# Fitting a nanobody to a helical surface of hamster S100

A surface that mixes oily and charged groups poses two problems at once. A binder must shield the nonpolar side chains from water, yet offer a partner to any charge it covers. The site considered here, on protein S100 from Mesocricetus auratus, is such a surface: its helices display leucine, methionine and aromatic rings beside a cluster of carboxylates.

Target sequence: METPLEKALTTMVTTFHKYSGREGSKLTLSRKELKELIKAELSLAEKMKDSSIDNLMKSLDKNSDQEIDFKEYSVFLTTLCMAYNDFFLEDNK

Starting nanobody (VHH) sequence: EVQLVESGGGLVQAGGSLRLSCAASGFTSDIQLMTWYRQAPGKEREWVAAILFDILTRYADSVKGRFTISRDNSKNTVYLQMNSLKPEDTAVYYCNVKEYFIGGPPEEYWGQGTQVTVSS

Here is the predicted structure of the unmutated complex.
Amino acid sequence: METPLEKALTTMVTTFHKYSGREGSKLTLSRKELKELIKAELSLAEKMKDSSIDNLMKSLDKNSDQEIDFKEYSVFLTTLCMAYNDFFLEDNK
Amino acid sequence: EVQLVESGGGLVQAGGSLRLSCAASGFTSDIQLMTWYRQAPGKEREWVAAILFDILTRYADSVKGRFTISRDNSKNTVYLQMNSLKPEDTAVYYCNVKEYFIGGPPEEYWGQGTQVTVSS
Repeated sequence: METPLEKALTTMVTTFHKYSGREGSKLTLSRKELKELIKAELSLAEKMKDSSIDNLMKSLDKNSDQEIDFKEYSVFLTTLCMAYNDFFLEDNK
Repeated sequence: EVQLVESGGGLVQAGGSLRLSCAASGFTSDIQLMTWYRQAPGKEREWVAAILFDILTRYADSVKGRFTISRDNSKNTVYLQMNSLKPEDTAVYYCNVKEYFIGGPPEEYWGQGTQVTVSS
């Protein structure tokens, strides 16, 4: 039986492949595919400005090949988790 | 390198309103959590409100319904609209930012604070 955490991991993987298979290499996300993924799958980020998303994408593309591989995508999601953790679990006494 | 400058504090009568601003500069990441804290004399610093992604907001129970946090990304400025002010809201209000980086630890910055005094 798949646990909720295992389902979350599966969702992250299947989400990557939903967009990476659209153009170019099926093993990476182009800038366009990553932007589409962010706007469609992260409802909280739908109001982010395009320039902010473009700057984030530059940070992710560490090897400057203008493609985002699965490792880079995973680090992006982990970075978001850190921000959410601080936002939701901040001591608010 | 990141600099935070608070403004908008002052003296106000109970029931009145103030709008605090935190002007930010020098960001090198695109993911920032921006938070207001306050500290009254002789008390521990208290978390007040936070904003993430310009739309996710949370508030301390003591200010819910009276305070509103918002952000203007064109100016990199965070606001705290404070309505129905009470003497217990008297404090120095601090702006705080955490920057999150791909592959590195977050960095945290504080402003110098702005005084809010609510007279009865």

Residues are numbered sequentially along each chain, not by an antibody convention. All structures and binding effects described here are computed, not measured.

At the start, the binder's CDR2 residues Leu52, Phe53 and Leu56 cover a patch that includes target Leu80, Tyr84 and Phe87. Binder Arg58 hydrogen-bonds to the backbone of target Phe87, and Lys98 in CDR3 pairs with target Asp86. This design is the first reference, meaning the best so far, from which each variant is made and against which it is judged.

## I55G, Y100M and F101R

With I55G, Y100M and F101R, the modelled interaction gets stronger. Binder Gly55 gives up contact with target Leu44 and Lys47. Met100 stays against target Ala83 and Asp86 but lacks the tyrosine's hydrogen bond, while position 101 still only grazes target Thr79.

Elsewhere, binder Asp30 and Asp54 gain hydrogen bonds to target Ser52 and Tyr84, respectively. A flexible glycine may let CDR2 settle better, although its effect is not isolated. This variant becomes the reference.

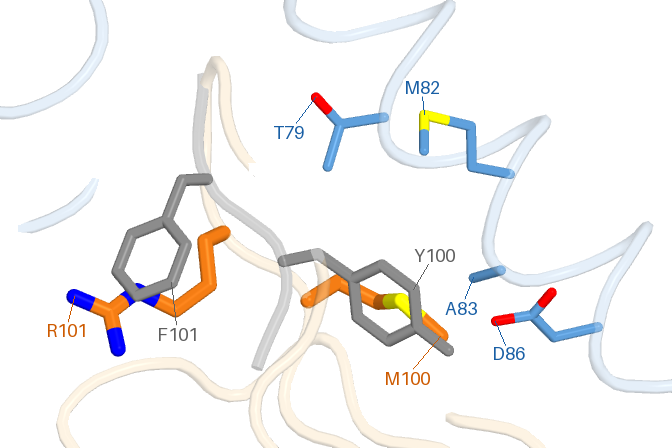
Y100M and F101R, with old side chains in gray, new ones in orange, and target Thr79, Met82, Ala83 and Asp86 in blue. Dashes in these pictures mark polar contacts in a single prediction; only those that persist from model to model count as bonds in the text.

## T57S, K98Q and I102V

Together, T57S, K98Q and I102V are predicted to impair binding. Neutral glutamine cannot keep the salt bridges from binder Lys98 to target Asp86 and Glu90. The shorter Val102 retains target Leu60 and gains Val75 but loses Ser59, Phe76 and Thr79. Either loss could matter, whereas binder position 57 remains peripheral.

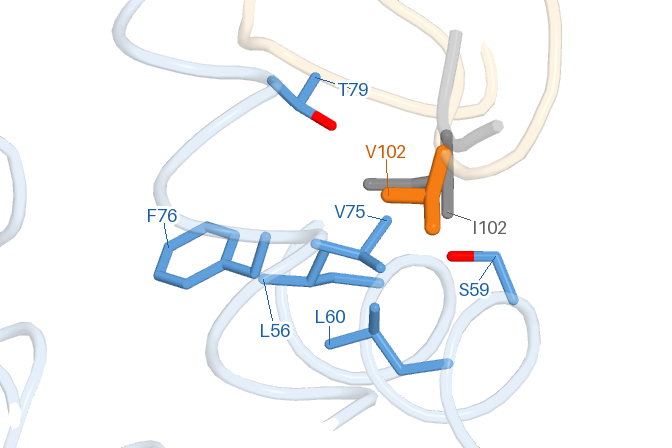
I102V beside target Ser59, Leu60, Val75, Phe76 and Thr79.

## D30N, I31L and F53L

The modelled interaction becomes much weaker with D30N, I31L and F53L, and no reliable bound arrangement emerges. In the reference, binder Asp30 hydrogen-bonds to target Ser52, Ile31 meets target Phe76 and Leu80, and Phe53 lies among target Leu44, Leu80, Ala83 and Tyr84. Leucine preserves hydrophobicity but perhaps not the shapes that fit here.

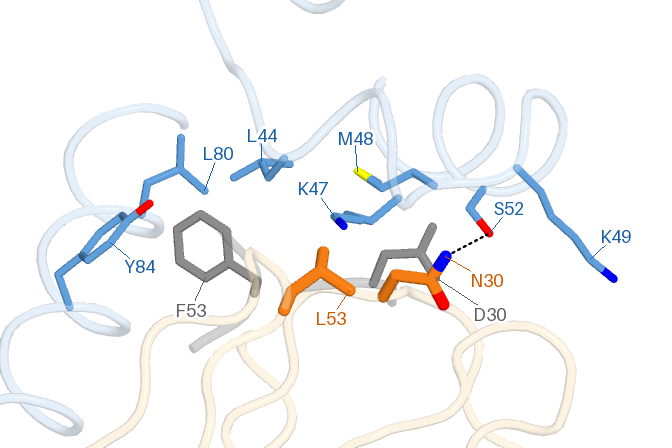
F53L and D30N near target Leu44, Ser52, Leu80 and Tyr84.

## L33Y, A50L and R58E

L33Y, A50L and R58E are predicted to impair binding severely, leaving the nanobody's placement uncertain. All three original residues touch target Phe87, so larger side chains at binder positions 33 and 50 may crowd that ring. Binder Arg58 also hydrogen-bonds to the target backbone at Phe87 and Phe88 and pairs with Asp91, which glutamate would tend to repel.

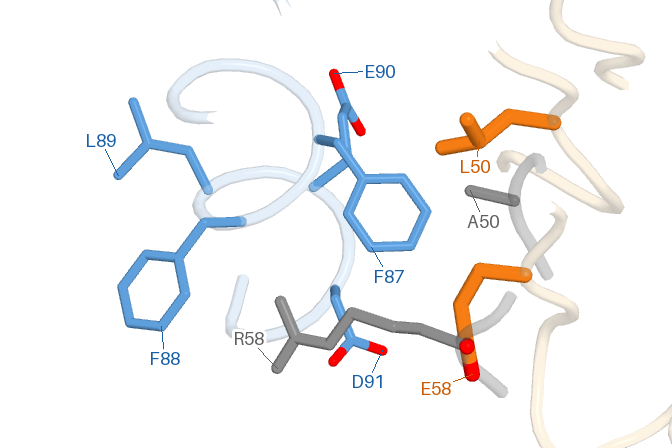
R58E and A50L with the target segment from Phe87 to Asp91.

## L52V, F53W and L56Y

Combining L52V, F53W and L56Y greatly weakens the modelled interaction. The original binder residues jointly surround target Tyr84, and both leucines reach Phe87. Shortening one side chain while enlarging two could spoil this fit, but the new geometry is too uncertain to confirm it.

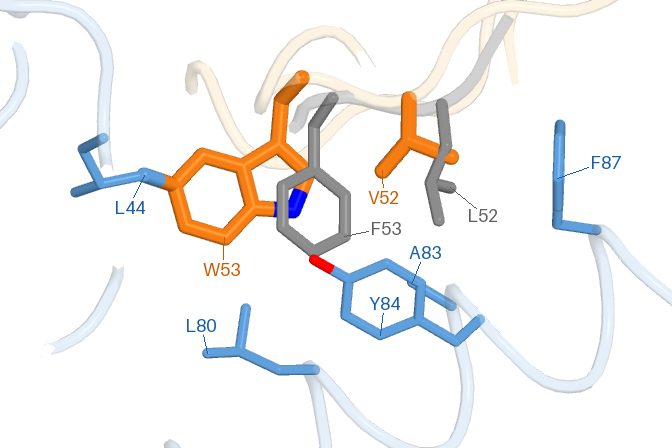
F53W and L52V beside target Leu44, Leu80, Ala83, Tyr84 and Phe87.

## L52A, R58S and G103V

Predicted binding is far weaker with L52A, R58S and G103V, and the complex has no dependable structure. Alanine offers less surface than binder Leu52 to target Ala83, Tyr84 and Phe87, and serine has neither the reach nor the charge of binder Arg58. Valine may also constrain CDR3 where glycine skims target Val75.

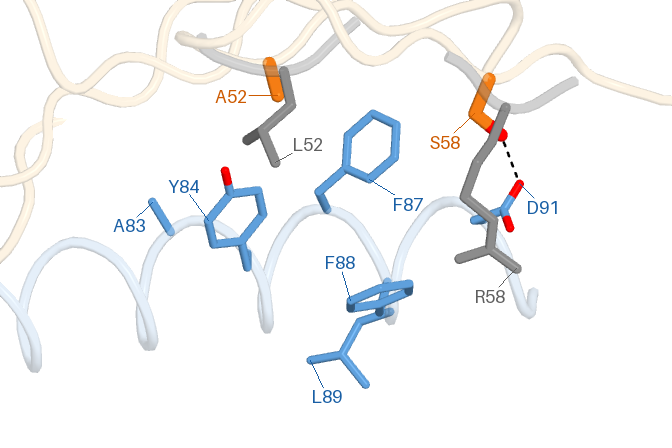
R58S and L52A near target Ala83, Tyr84, Phe87, Phe88 and Asp91.

## L33R, F53R and I102V

L33R, F53R and I102V sharply impair predicted binding, and the new contacts cannot be assigned reliably. Binder Leu33 normally rests against target Asp86 and Phe87, and Phe53 occupies a largely nonpolar patch. Burying arginine there would probably be costly, while Val102 shortens a side chain that meets target Leu60.

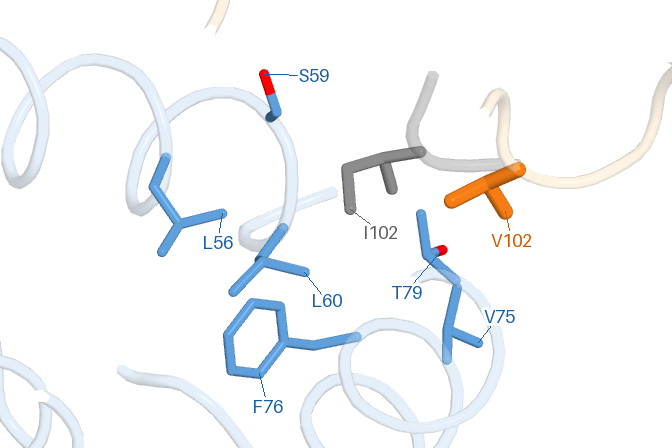
I102V, with the variant laid onto the reference pose, near target Ser59, Leu60, Phe76 and Thr79.

## L33P, L56D and K98L

With L33P, L56D and K98L, the modelled interaction gets much weaker and yields no trustworthy arrangement. Binder Asp56 puts a charge where leucine covers target Tyr84 and Phe87, while Leu98 removes the charge facing target Asp86 and Glu90. Both look chemically mismatched, and proline may additionally distort CDR1.

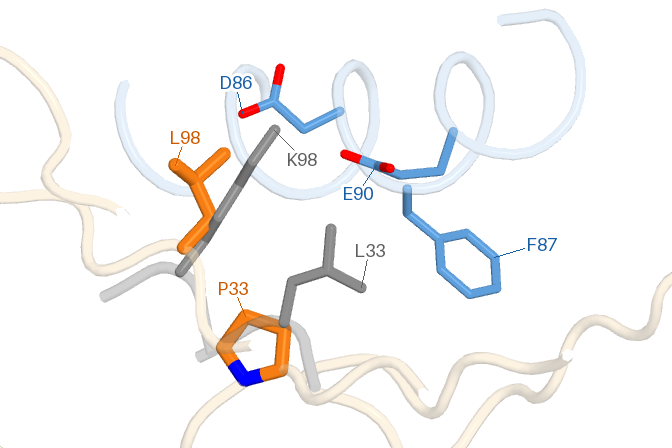
K98L and L33P, with the variant laid onto the reference pose, beside target Asp86, Phe87 and Glu90.

## L52V, M100T and I102L

L52V, M100T and I102L are expected to impair binding greatly. The original residues touch target Tyr84, Ala83 and Leu60, respectively, among others. Valine and threonine are shorter and branch near the backbone, so they may fail to reach their partners. Without a well-defined complex, this remains conjecture.

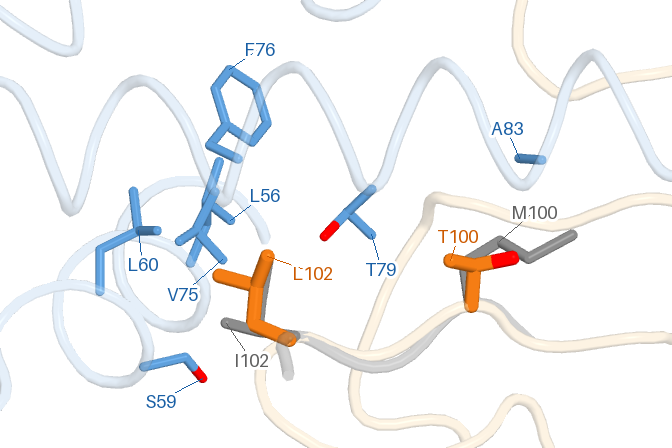
I102L and M100T near target Leu60, Phe76, Thr79 and Ala83.

## L52M, M100R and G103W

The modelled interaction gets weaker with L52M, M100R and G103W. Binder Met52 keeps leucine's partners, and Trp103 adds contacts with target Lys62, Val75 and the Ser59 backbone. Binder Arg100 forms a salt bridge to target Asp86, but Lys98 loses its own bridge to that residue. The two cations may compete, illustrating how a new contact can come at the expense of an old one.

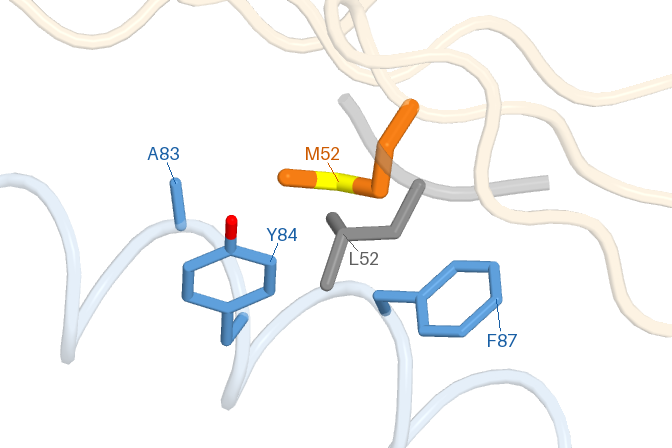
L52M against target Ala83, Tyr84 and Phe87.

## L33M, F53E and R58K

L33M, F53E and R58K make the modelled interaction far weaker, with no clear docking position. Methionine keeps binder position 33 nonpolar, but Glu53 brings a carboxylate to the patch around target Leu44 and Leu80. Lys58 preserves charge, yet may not reproduce arginine's simultaneous bonds to the target's backbone and Asp91.

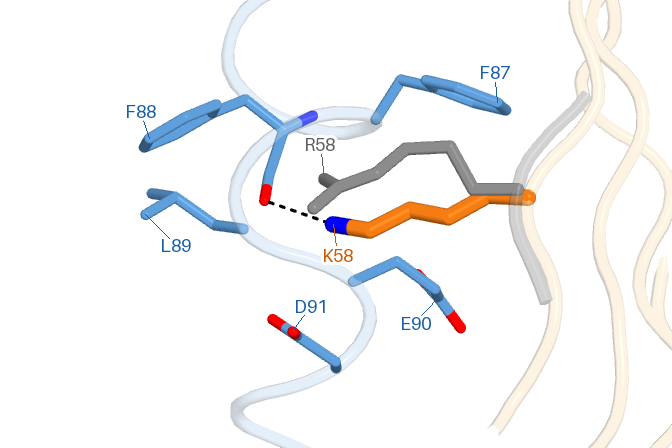
R58K alongside target Phe87 through Asp91.

## D30E, L33G and R58Q

D30E, L33G and R58Q cause a large drop in predicted binding. Binder Glu30 keeps the hydrogen bond to target Ser52, but Gly33 has no lasting contact. Gln58 still touches target Phe87, without arginine's backbone hydrogen bonds or salt bridge. Binder framework residues Tyr37 and Trp47 also lose links to target Glu90 and Asp91, suggesting that this whole edge loosens.

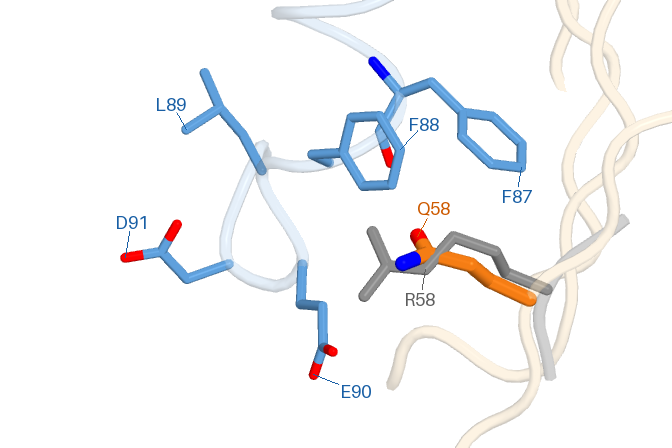
R58Q near target Phe87, Phe88, Glu90 and Asp91.

## S29L, D30P and Q32L

S29L, D30P and Q32L are predicted to improve binding. Binder Ser29 and Gln32 have no persistent partners, whereas Leu29 meets target Asn55 and Leu56, and Leu32 meets target Leu80 and Ala83. Pro30 trades the hydrogen bond to target Ser52 for contact with Met48.

The backbones of binder Thr28 and Gly103 also gain hydrogen bonds to target Asn55 and Thr79. Broader nonpolar coverage by CDR1 plausibly outweighs a few contacts lost nearby. All three substitutions enter the reference.

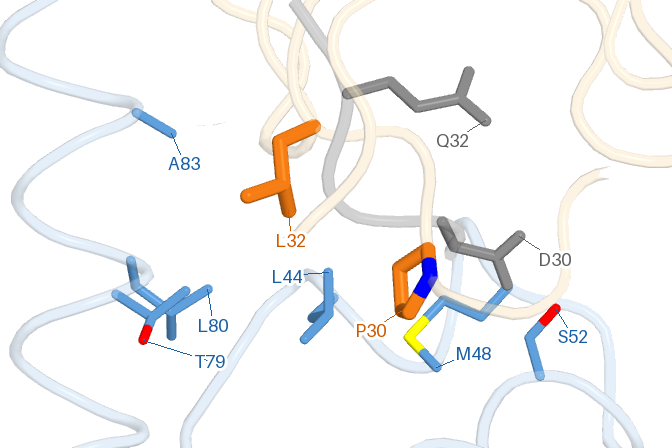
D30P and Q32L near target Met48, Ser52, Leu80 and Ala83.

## I102L, G103P and G104E

After I102L, G103P and G104E, the modelled interaction is essentially unchanged. Binder Leu102 adds target Val75 and Thr79 to its partners, but Pro103 loses the backbone hydrogen bond to Thr79, and Glu104 makes little contact. Gains and losses may cancel, and the reference is retained.

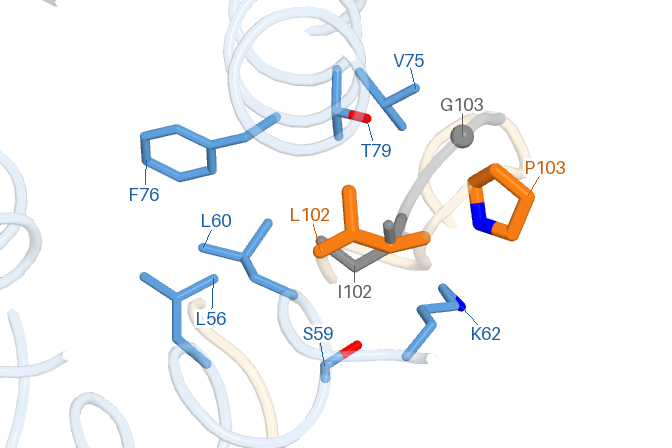
I102L and G103P beside target Ser59, Leu60, Lys62, Val75 and Thr79.

## L29F, L33F and F53Q

L29F, L33F and F53Q weaken the modelled interaction substantially. Binder Phe29 loses target Asn55, while Phe33 keeps leucine's partners. Gln53 hydrogen-bonds to target Tyr84 but no longer covers Leu80, and binder Asp54 loses its own bond to that tyrosine. The new polar contact seems a poor exchange for aromatic packing.

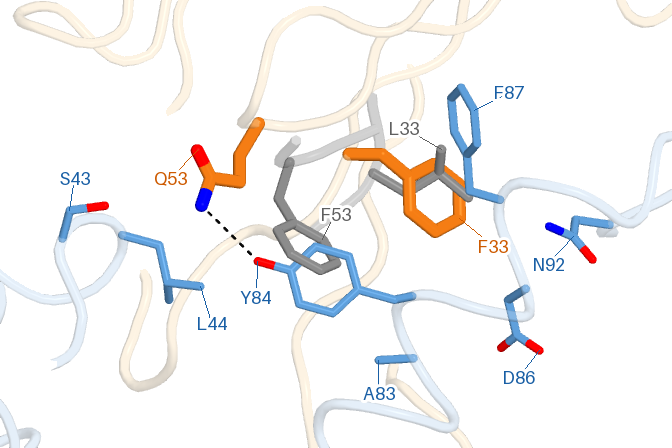
F53Q and L33F, with the old binder laid onto the new pose, near target Leu44, Tyr84, Asp86 and Phe87.

## L33S, L52M and G104Y

With L33S, L52M and G104Y, the modelled interaction gets stronger. Binder Ser33 largely withdraws from target Asp86 and Phe87, Met52 retains target Ala83, Tyr84 and Phe87, and Tyr104 only brushes target Thr79 and Met82. These contacts do not explain the gain.

Nearby, however, binder Thr35 gains a hydrogen bond to target Glu90, and both Thr35 and Tyr37 settle against that glutamate, perhaps reflecting a closer fit. This variant is carried forward as the reference.

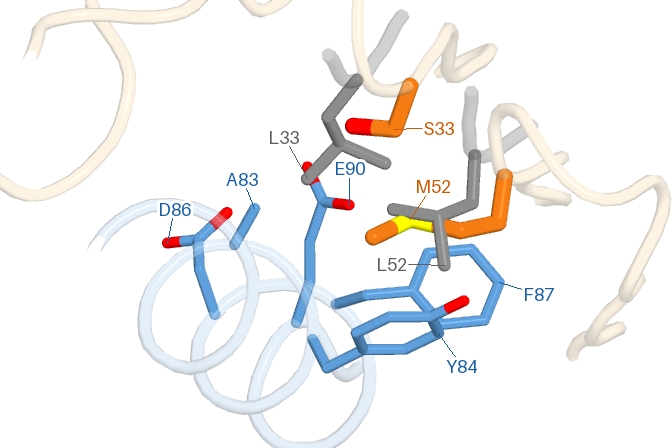
L52M and L33S beside target Ala83, Tyr84, Asp86, Phe87 and Glu90.

## I51V, F53M and D54Q

I51V, F53M and D54Q are predicted to impair binding severely. Binder position 51 stays marginal, and Gln54 preserves the hydrogen bond to target Tyr84. Met53 retains only target Leu44, losing Ser43, Leu80 and Tyr84. The missing ring is the likeliest cause, though it is not tested alone.

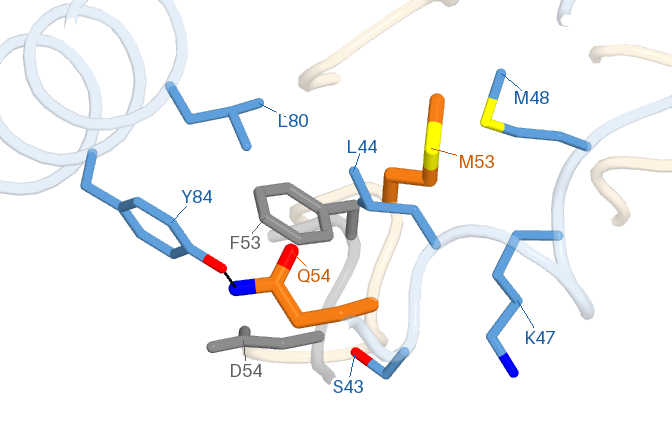
F53M and D54Q near target Ser43, Leu44, Leu80 and Tyr84.

## P30D, M52L and Y104G

P30D, M52L and Y104G restore three starting residues, and the modelled interaction gets weaker. Binder Asp30 lacks proline's packing against target Leu44 and Met48. Leu52 keeps the same partners and position 104 remains peripheral, although binder Pro105 and Pro106 lose contact with target Met82 and Ala83. Reduced nonpolar coverage by CDR1 or CDR3 could be responsible.

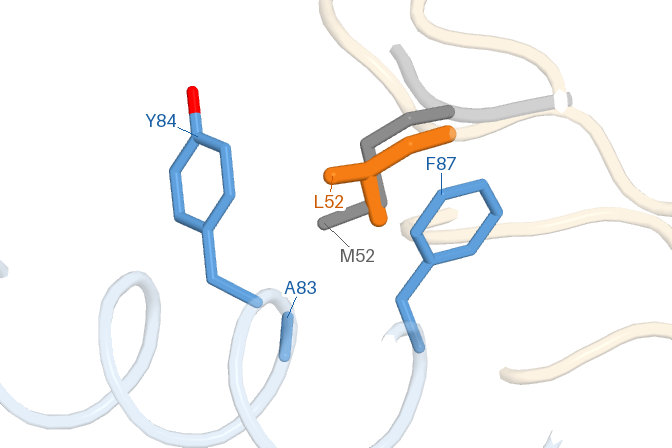
M52L against target Ala83, Tyr84 and Phe87.

## P30E, T35H and I51L

Predicted binding becomes much weaker with P30E, T35H and I51L. Binder Glu30 gains a salt bridge to target Lys49 but abandons Leu44 and Met48. His35 loses threonine's hydrogen bond to target Glu90, while position 51 remains marginal. The new ion pair apparently cannot repay these losses.

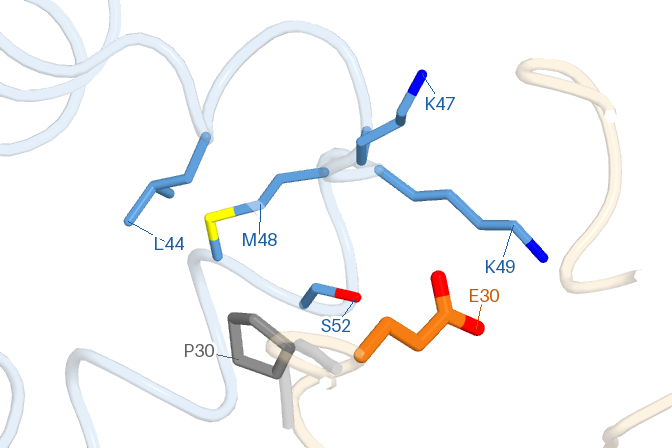
P30E near target Leu44, Met48 and Lys49.

## The resulting design

The best design overall combines I55G, Y100M and F101R with S29L, D30P and Q32L, and then L33S, L52M and G104Y. Its modelled interaction is far stronger than that of the starting nanobody, and its interface is predicted with confidence.

Final sequence: EVQLVESGGGLVQAGGSLRLSCAASGFTLPILSMTWYRQAPGKEREWVAAIMFDGLTRYADSVKGRFTISRDNSKNTVYLQMNSLKPEDTAVYYCNVKEMRIGYPPEEYWGQGTQVTVSS

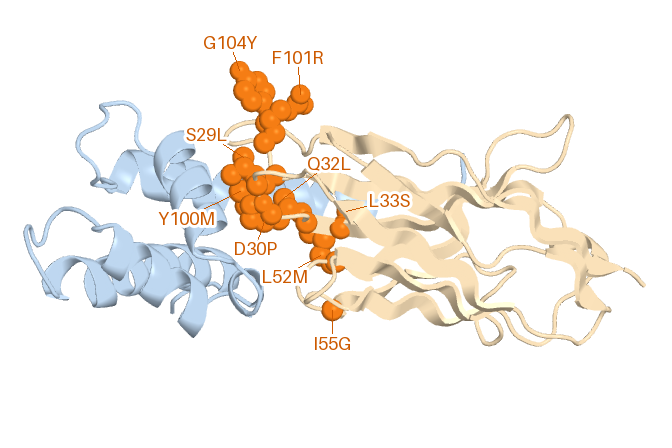
The whole final complex, with the target in pale blue, the binder in pale orange and side chains that differ from the start as orange spheres.

## What this target asks of a binder

The predictions favor broad nonpolar coverage with polar partners along the acidic edge. Because the substitutions come in groups, preferences at single positions are inferences.

At the center, the favored binder has phenylalanine at 53 against target Leu44, Leu80 and Tyr84, with methionine or leucine at 52 and leucine at 56 covering target Phe87. Binder Leu29, Pro30 and Leu32 extend this surface, and isoleucine or leucine at 102 covers target Leu60.

At the edge, the predictions favor binder Arg58 for target Asp91 and the nearby backbone, Lys98 for target Asp86 and Glu90, and hydroxyl-bearing Thr35 and Tyr37 for target Glu90. Binder position 33 need not be hydrophobic, since serine is accommodated.

The clearest changes to avoid are replacements of binder Phe53 or Arg58: every variant that alters either, even conservatively, is predicted to bind far more weakly. The models also disfavor variants that shorten binder position 52, neutralize 98 or exchange Pro30 for an acid.